Mutating an antibody against a DUF2294 family protein

The surface this antibody covers combines helical faces, loop residues near the target's N-terminus, and a charged loop running aspartate, arginine, lysine. The target is a DUF2294 family protein from an Actinomycetota bacterium. All structures and binding outcomes here are computed predictions, with no assay behind them.

Target sequence: MPTDQVHLRGGELNAALASAVVGIYRTHLGRGPSSACTLHNDDVVTVVMREVMTNAERSLAISGSGPDVSNMRRLFQDTMETDFRVAVERLTDRKVVAFISGNSVNPDVAVETFILDAAL

Starting antibody: VH: EVQLQESGPGLVKPSETLSLTCTVSGDSISNSNWNWIRQPPGRALEWMGYITRRGNTEYSLSLRSRITISRDTSKNQYSLRLSSVTAADTAMYYCALSEDYQYYLAYWGQGTTVTVSS VL: DIVLTQSPSSLSASVGDRVTITCRASESLILALEDQLHWFQQKPGKAPKLLIYLADKLQSGVPSRFSGSGSGTDFTLTISSLQPEDFATYYCQQDRYIPFTFGQGTKLEIK

Computed backbone of the complex, before any changes:
């Protein structure tokens, strides 16, 4: 069976996936994280982003409304799903069979995890 | 450096299956997405569908029930089958491909005319 | 399906003229900060040739007198100094959404 060397390689693929996810965050929320990294192993891709909250969200979190920020973030992440699927499937040439979003308010971290239909 | 050539019957009878082959040569063939596009006489271009390196397909919704795009990697060939054709399927047919994970259509064949007529 | 509307449908121009052609999309074509809009040139009896990809990037081997601009829903192809070989039909095309769609075309004719 041919290897993955006919498309983006590990580090280049990781950078492209992070860039795409960050770009989608910026398109939908008006800003992106201060840092992002991609991990992939077998059929799992995870993009971890740090410092993703807007100033408005941070103000709410500081005032004790952290759970509300977390809930709103999940709703926004759901609205991004179609764009994430298109970008990730184009970069990996695999179908996304599951999409899982997570976020933490303190520390300010978001994750986007994609389960693919085949190993990378 | 990539070269594409469409081939197949120029005349197809109504209700039959149109079958075309795109033969591809060049260094980047295994990393490309293969598209079929058609252009009825005097009309705009119409994207029909693609197949990726790994065999994933997407088809135009209007053609989805009648179209199959397939790949024979041993021959560097990509095929289009369009069933139950009518006069509306008369067009110039192109194969075209994009590089790597990108989807913009960088390379085109010269096209082949298919006429659907009794 | 995403509708791409080109303007004008045809135009006449002389060698040396600056020419602009617009493409308006029925929905935003941005994915991950990139506009999924491309421009093609087609001469009679020939296959389309990619000129501009991702709204403003010049394809290899295409003369620098061609340029693209715009974002979201409104895009422009510009030819800064028209040459005899530029008389053709021009198409915009989007790949943001399935099915991929083309504009209706703009015929550029010699005056």

Numbering runs sequentially along each chain. Heavy-chain CDR-H2 meets the target's charged loop, Asp93 to Lys95, while CDR-H3 and the light chain cover the helices. Each design is built on and compared with the current lead, initially the starting antibody.

The first design puts tryptophan in place of light-chain Asp95, a CDR-L3 residue whose backbone hydrogen-bonds to target Arg90. Predicted affinity falls. The backbone bond survives and the large ring finds no contact of its own, so its bulk may be unwelcome.

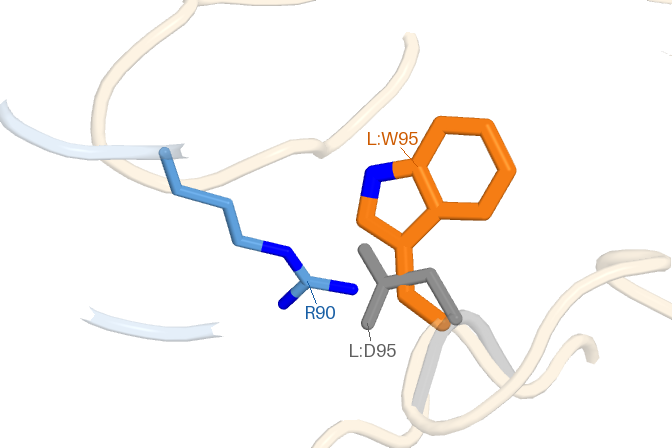
Tryptophan (orange) in place of light-chain Asp95 (gray), with target Arg90 (blue). Throughout, dashed lines are the polar contacts of just the one model drawn; some don't hold up in repeat predictions, and the text doesn't count them.

Next come alanine in place of heavy-chain Arg54 and tyrosine in place of heavy-chain Asn56. Both original residues hydrogen-bond to target Asp93, and they lie against target Arg94 and Lys95, respectively. The design is predicted to bind far more weakly. It has no reliable docked position, plausibly because the polar network around Asp93 is disrupted.

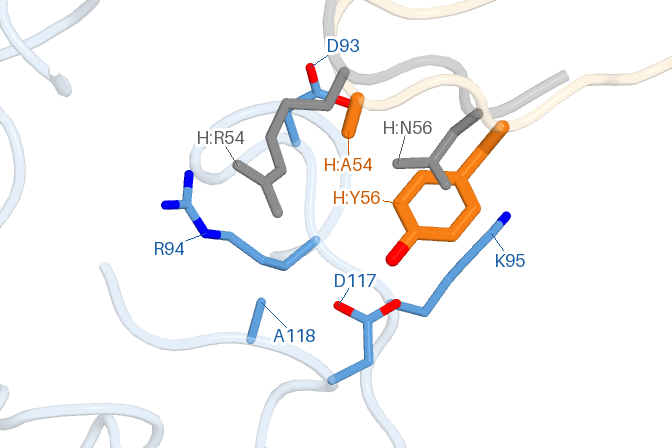
Heavy-chain Ala54 and Tyr56, overlaid on the lead's pose near target Asp93, Arg94 and Lys95.

Another design has phenylalanine in place of light-chain Leu33, which rests on target Gly23 and Arg26, and tyrosine in place of light-chain Arg96, which forms a salt bridge with target Asp83. Predicted affinity falls sharply. The antibody shifts, with Phe33 keeping leucine's partners and Tyr96 hydrogen-bonding to Asp83. A neutral hydroxyl may be a poor substitute for a positive charge.

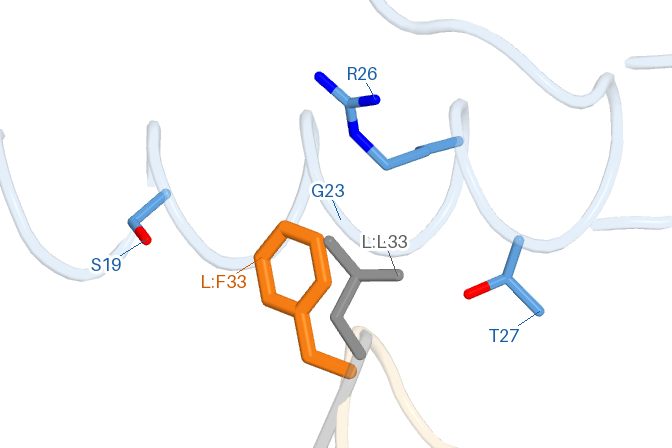
Phenylalanine in place of light-chain Leu33, near target Gly23, Arg26 and Thr27.

Lysine then goes in place of light-chain Tyr97, which has no lasting contact with the target. The predicted effect is positive, making this the current lead. Lysine makes no steady contact either, but light-chain Leu33 gains a backbone hydrogen bond to target Thr27, suggesting an indirect effect on the loops.

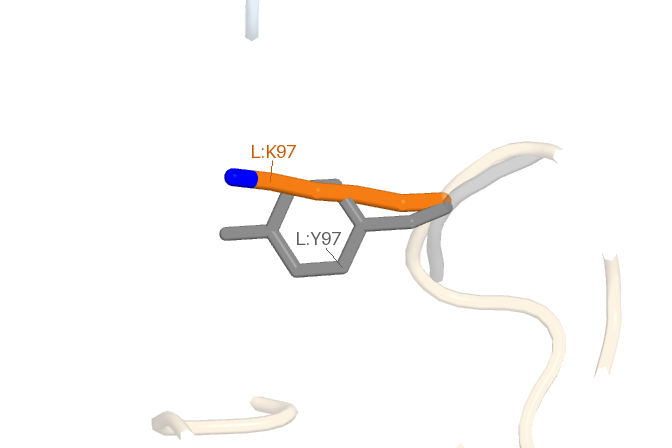
Lysine in place of light-chain Tyr97, with no target residue close enough to show.

Threonine in place of heavy-chain Ser30 is paired with aspartate in place of light-chain Ile98. Neither original residue touches the target consistently. The predicted effect is strongly negative. No dependable pose emerges, and lost contacts cannot explain why.

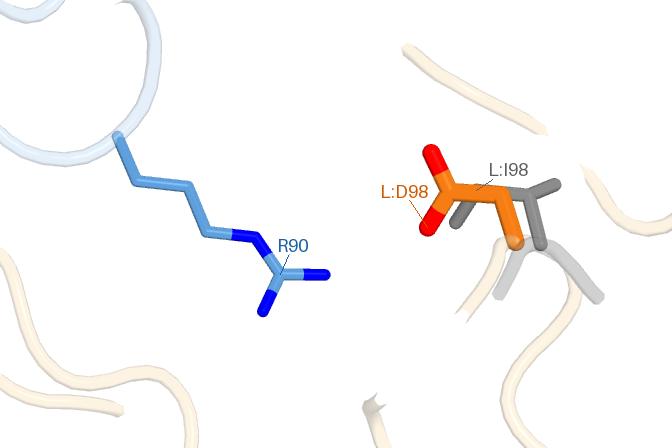
Light-chain Asp98, overlaid on the lead's pose near target Arg90.

The next design takes serine in place of light-chain Arg96, the partner of target Asp83, and leucine in place of light-chain Phe100, which grazes target Arg90. It is predicted to bind much more weakly. Its placement is uncertain; serine cannot supply the salt bridge, though leucine may also contribute.

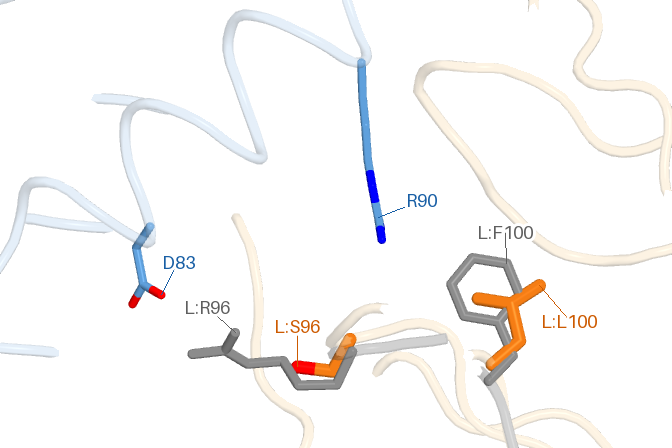
Light-chain Ser96 and Leu100, overlaid on the lead's pose near target Asp83 and Arg90.

Threonine in place of the noncontacting heavy-chain Ser30 returns, with tryptophan in place of heavy-chain Tyr101, a CDR-H3 residue lying against target His7 and Leu8. Predicted affinity holds about level. Tryptophan touches target Leu8 and Leu91, while light-chain Ala32 loses target Ile24, so gains and losses may cancel. Thr30 makes no steady contact and appears tolerated.

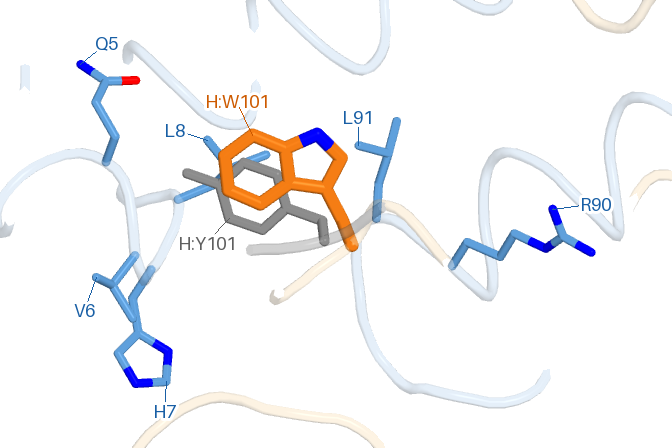
Tryptophan in place of heavy-chain Tyr101, near target His7, Leu8 and Leu91.

Tryptophan in place of heavy-chain Tyr101 is now combined with serine in place of light-chain Asp56, a CDR-L2 residue with no steady target contact. The predicted effect is roughly neutral. The ring again trades target His7 for Leu91, apparently an even exchange, and serine finds no partner.

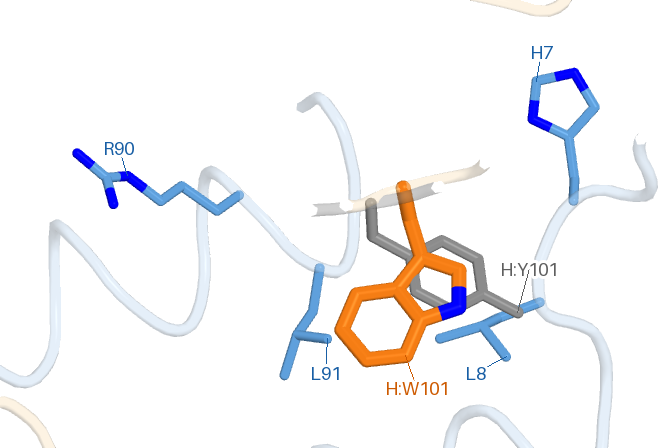
Heavy-chain Trp101 beside target His7, Leu8, Arg90 and Leu91.

With tyrosine in place of light-chain Asp95, whose backbone bonds to target Arg90, the antibody is predicted to bind more weakly. That bond persists and nothing is added. As with tryptophan, an aromatic ring seems a poor fit here.

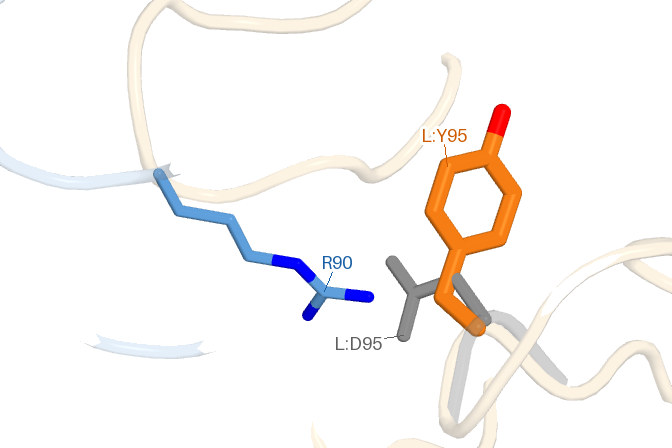
Tyrosine in place of light-chain Asp95, near target Arg90.

Serine goes in place of light-chain Ala32, which nestles against target Ala20, Gly23 and Ile24, and phenylalanine in place of light-chain Arg96, the partner of target Asp83. Predicted affinity falls steeply, with no trustworthy pose. A hydroxyl on a nonpolar patch and a missing salt bridge could each be responsible.

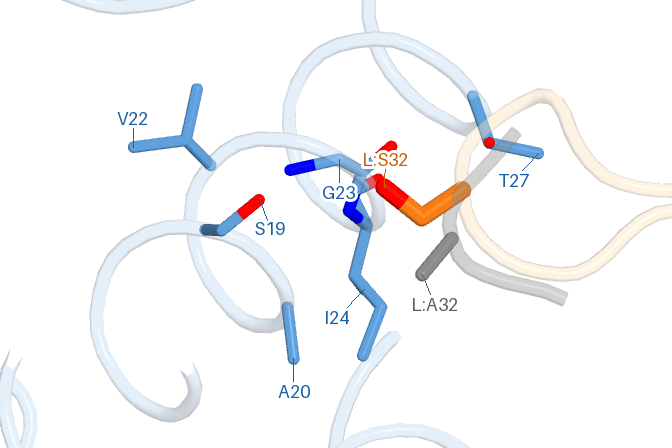
Light-chain Ser32, overlaid on the lead's pose near target Ala20, Gly23 and Ile24.

The following design has aspartate in place of heavy-chain Asn56, which hydrogen-bonds to target Asp93 and touches Lys95, and phenylalanine in place of heavy-chain Tyr101, beside target His7 and Leu8. The predicted effect is strongly negative. The docking is unresolved. Aspartate lacks asparagine's hydrogen-bond donor and could repel Asp93, although phenylalanine's share is unknown.

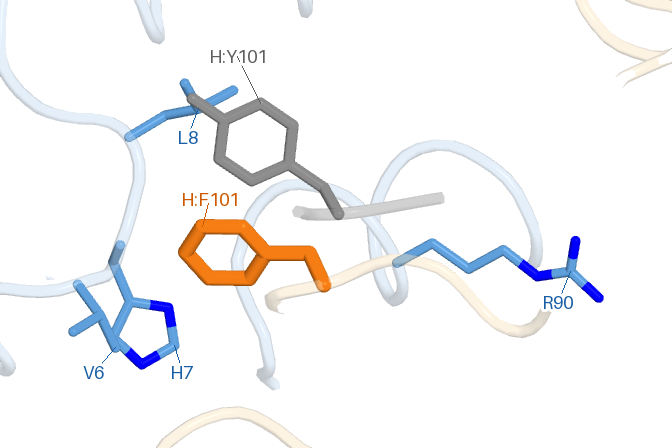
Phenylalanine in place of heavy-chain Tyr101, near target His7 and Leu8.

Tryptophan in place of heavy-chain Tyr101, the neighbor of target His7 and Leu8, now accompanies leucine in place of light-chain Gln36, which brushes target Arg90. This design is predicted to bind more tightly, and both mutations enter the current lead. Tryptophan sits on target Leu8 and Leu91, while Leu36 only skims Arg90. Tryptophan's earlier pairings were neutral, which points to Leu36 or the combination, but the contacts show no mechanism.

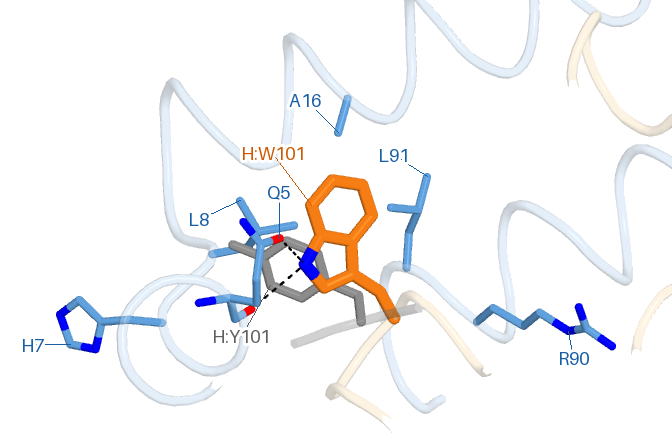
Heavy-chain Trp101 near target Leu8, Ala16, Arg90 and Leu91.

Aspartate in place of light-chain Ile98, which has no steady target contact, is then tried alone. Predicted affinity falls a long way, and no reliable pose remains. This mutation is enough to do the damage, perhaps because isoleucine supports the antibody's loop structure in a way a charged group cannot.

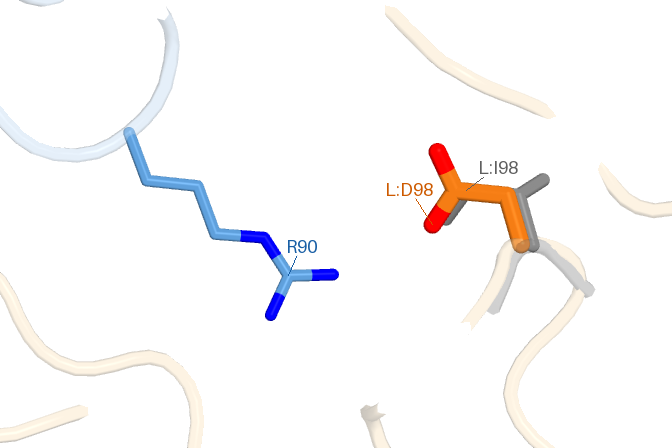
Aspartate in place of light-chain Ile98, overlaid on the lead's pose near target Arg90.

Threonine in place of heavy-chain Arg54, which bonds to target Asp93 and lies against the like-charged Arg94, comes with tyrosine in place of light-chain Leu33, which meets target Gly23, Arg26 and Thr27. The design is predicted to bind far more weakly. Threonine still bonds to Asp93 but leaves Arg94, and the backbone bond to Thr27 passes from position 33 to light-chain Ala32. Lost packing or the bulky ring may outweigh any relief of charge repulsion.

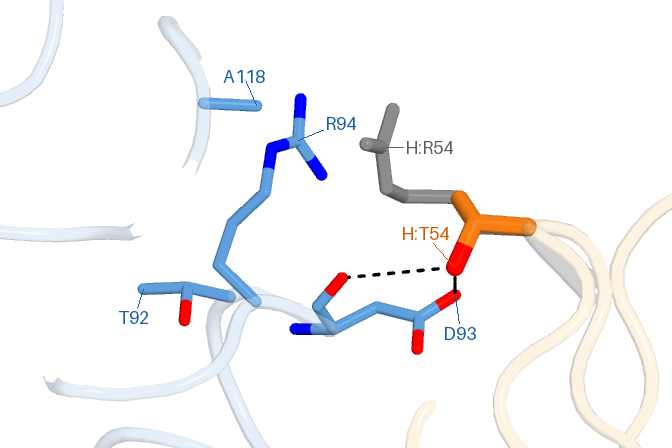
Threonine in place of heavy-chain Arg54, near target Asp93 and Arg94.

Next are asparagine in place of light-chain Asp35, which has no steady contact, and threonine in place of light-chain Asp95, backbone-bonded to target Arg90. Predicted affinity rises, and both join the current lead. The backbone bond stays and Asn35 finds no partner, but heavy-chain Trp101 leaves target Leu8 and gains Ala87 and Arg90, while heavy-chain Arg53 settles against target Val6. This repacking may explain the gain, which cannot be assigned to either mutation.

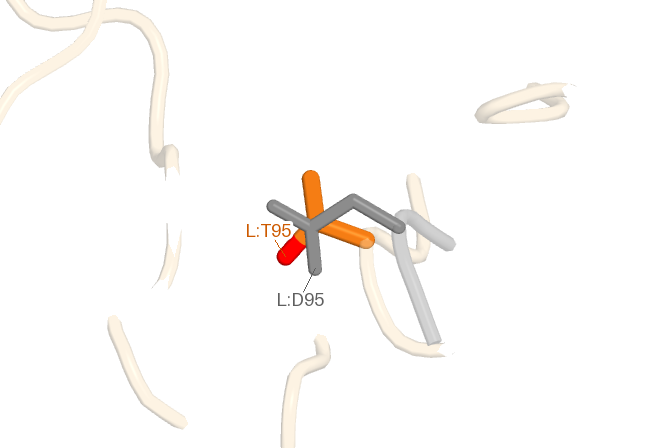
Threonine in place of light-chain Asp95, with no target residue close enough to show.

Glutamate goes in place of light-chain Arg96, which pairs with target Asp83 and now also backbone-bonds to Arg90, and aspartate in place of light-chain Phe100, at the edge of Arg90. The predicted effect is heavily negative. No convincing pose is found. Glutamate probably repels Asp83, and losing the phenyl ring may unsettle the loop.

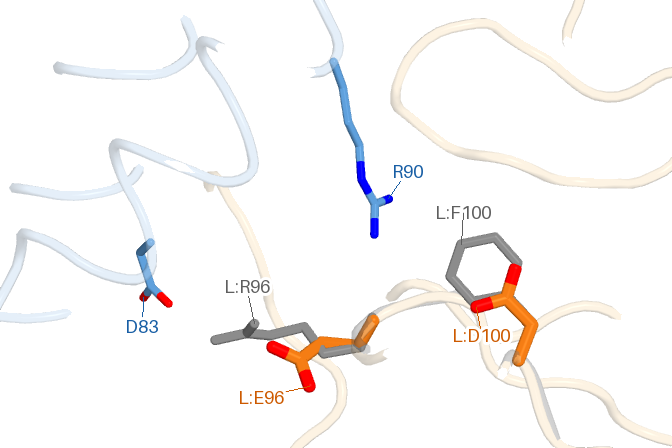
Light-chain Glu96 and Asp100, overlaid on the lead's pose near target Asp83 and Arg90.

Histidine in place of heavy-chain Gln102, which grazes target Arg90, is paired with methionine in place of light-chain Leu33, against target Gly23, Arg26 and Thr27. The antibody is predicted to bind more tightly and becomes the current lead. Histidine stays peripheral, while methionine keeps leucine's contacts and adds packing on Thr27. Heavy-chain Trp101 reaches target Ala20, though light-chain Leu31 loses target Ile24 and Val86. Methionine's flexibility may suit this helix, but neither mutation is tested alone.

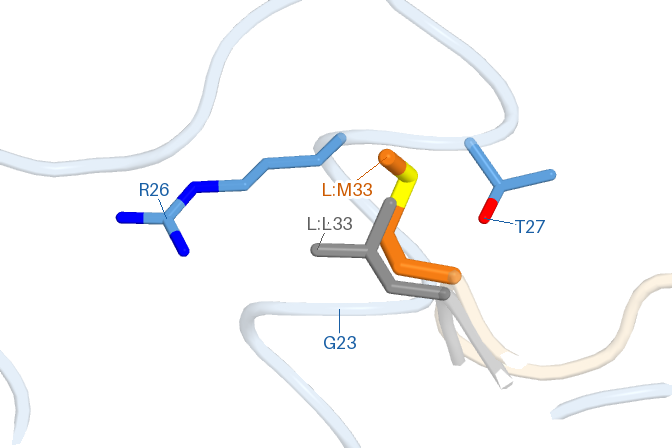
Methionine in place of light-chain Leu33, near target Gly23, Arg26 and Thr27.

That design is the best overall, predicted to bind far more tightly than the start, with a confidently modelled interface. It carries heavy-chain Trp101 and His102, and light-chain Met33, Asn35, Leu36, Thr95 and Lys97.

Final antibody: VH: EVQLQESGPGLVKPSETLSLTCTVSGDSISNSNWNWIRQPPGRALEWMGYITRRGNTEYSLSLRSRITISRDTSKNQYSLRLSSVTAADTAMYYCALSEDWHYYLAYWGQGTTVTVSS VL: DIVLTQSPSSLSASVGDRVTITCRASESLILAMENLLHWFQQKPGKAPKLLIYLADKLQSGVPSRFSGSGSGTDFTLTISSLQPEDFATYYCQQTRKIPFTFGQGTKLEIK

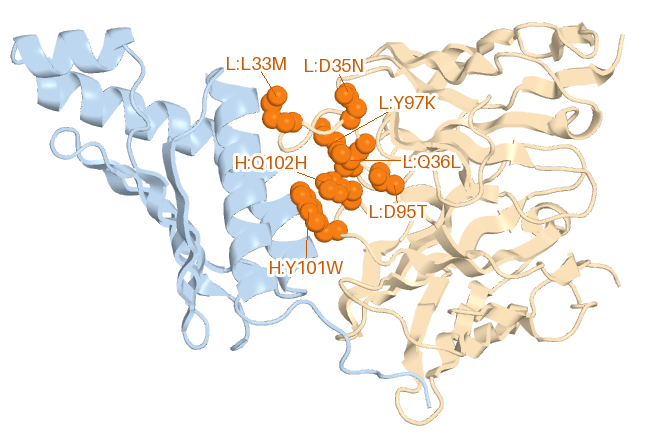
The final complex, with the target pale blue, the antibody pale orange and the mutated side chains as orange spheres.

For this target, the predictions favor polar anchors flanking a packed helical surface. Target Asp93 wants hydrogen-bond partners, supplied by heavy-chain Thr52, Arg53, Arg54 and Asn56, with heavy-chain Glu58 pairing with target Lys95. Target Asp83 appears to want the positive charge of light-chain Arg96: every design replacing it fares far worse, though each carries another mutation.

On the helices, the predictions favor a large aromatic at heavy-chain 101 against target Ala20, Ala87, Arg90 and Leu91, a small nonpolar residue at light-chain 32, and a flexible hydrophobic one at light-chain 33. Light-chain 95 reaches target Arg90 through its backbone and seems best kept compact. The predictions argue against aromatic rings at light-chain 95, aspartate at light-chain 98 and, less certainly because the mutations come in pairs, rings at light-chain 33 or replacing heavy-chain Arg54 or Asn56.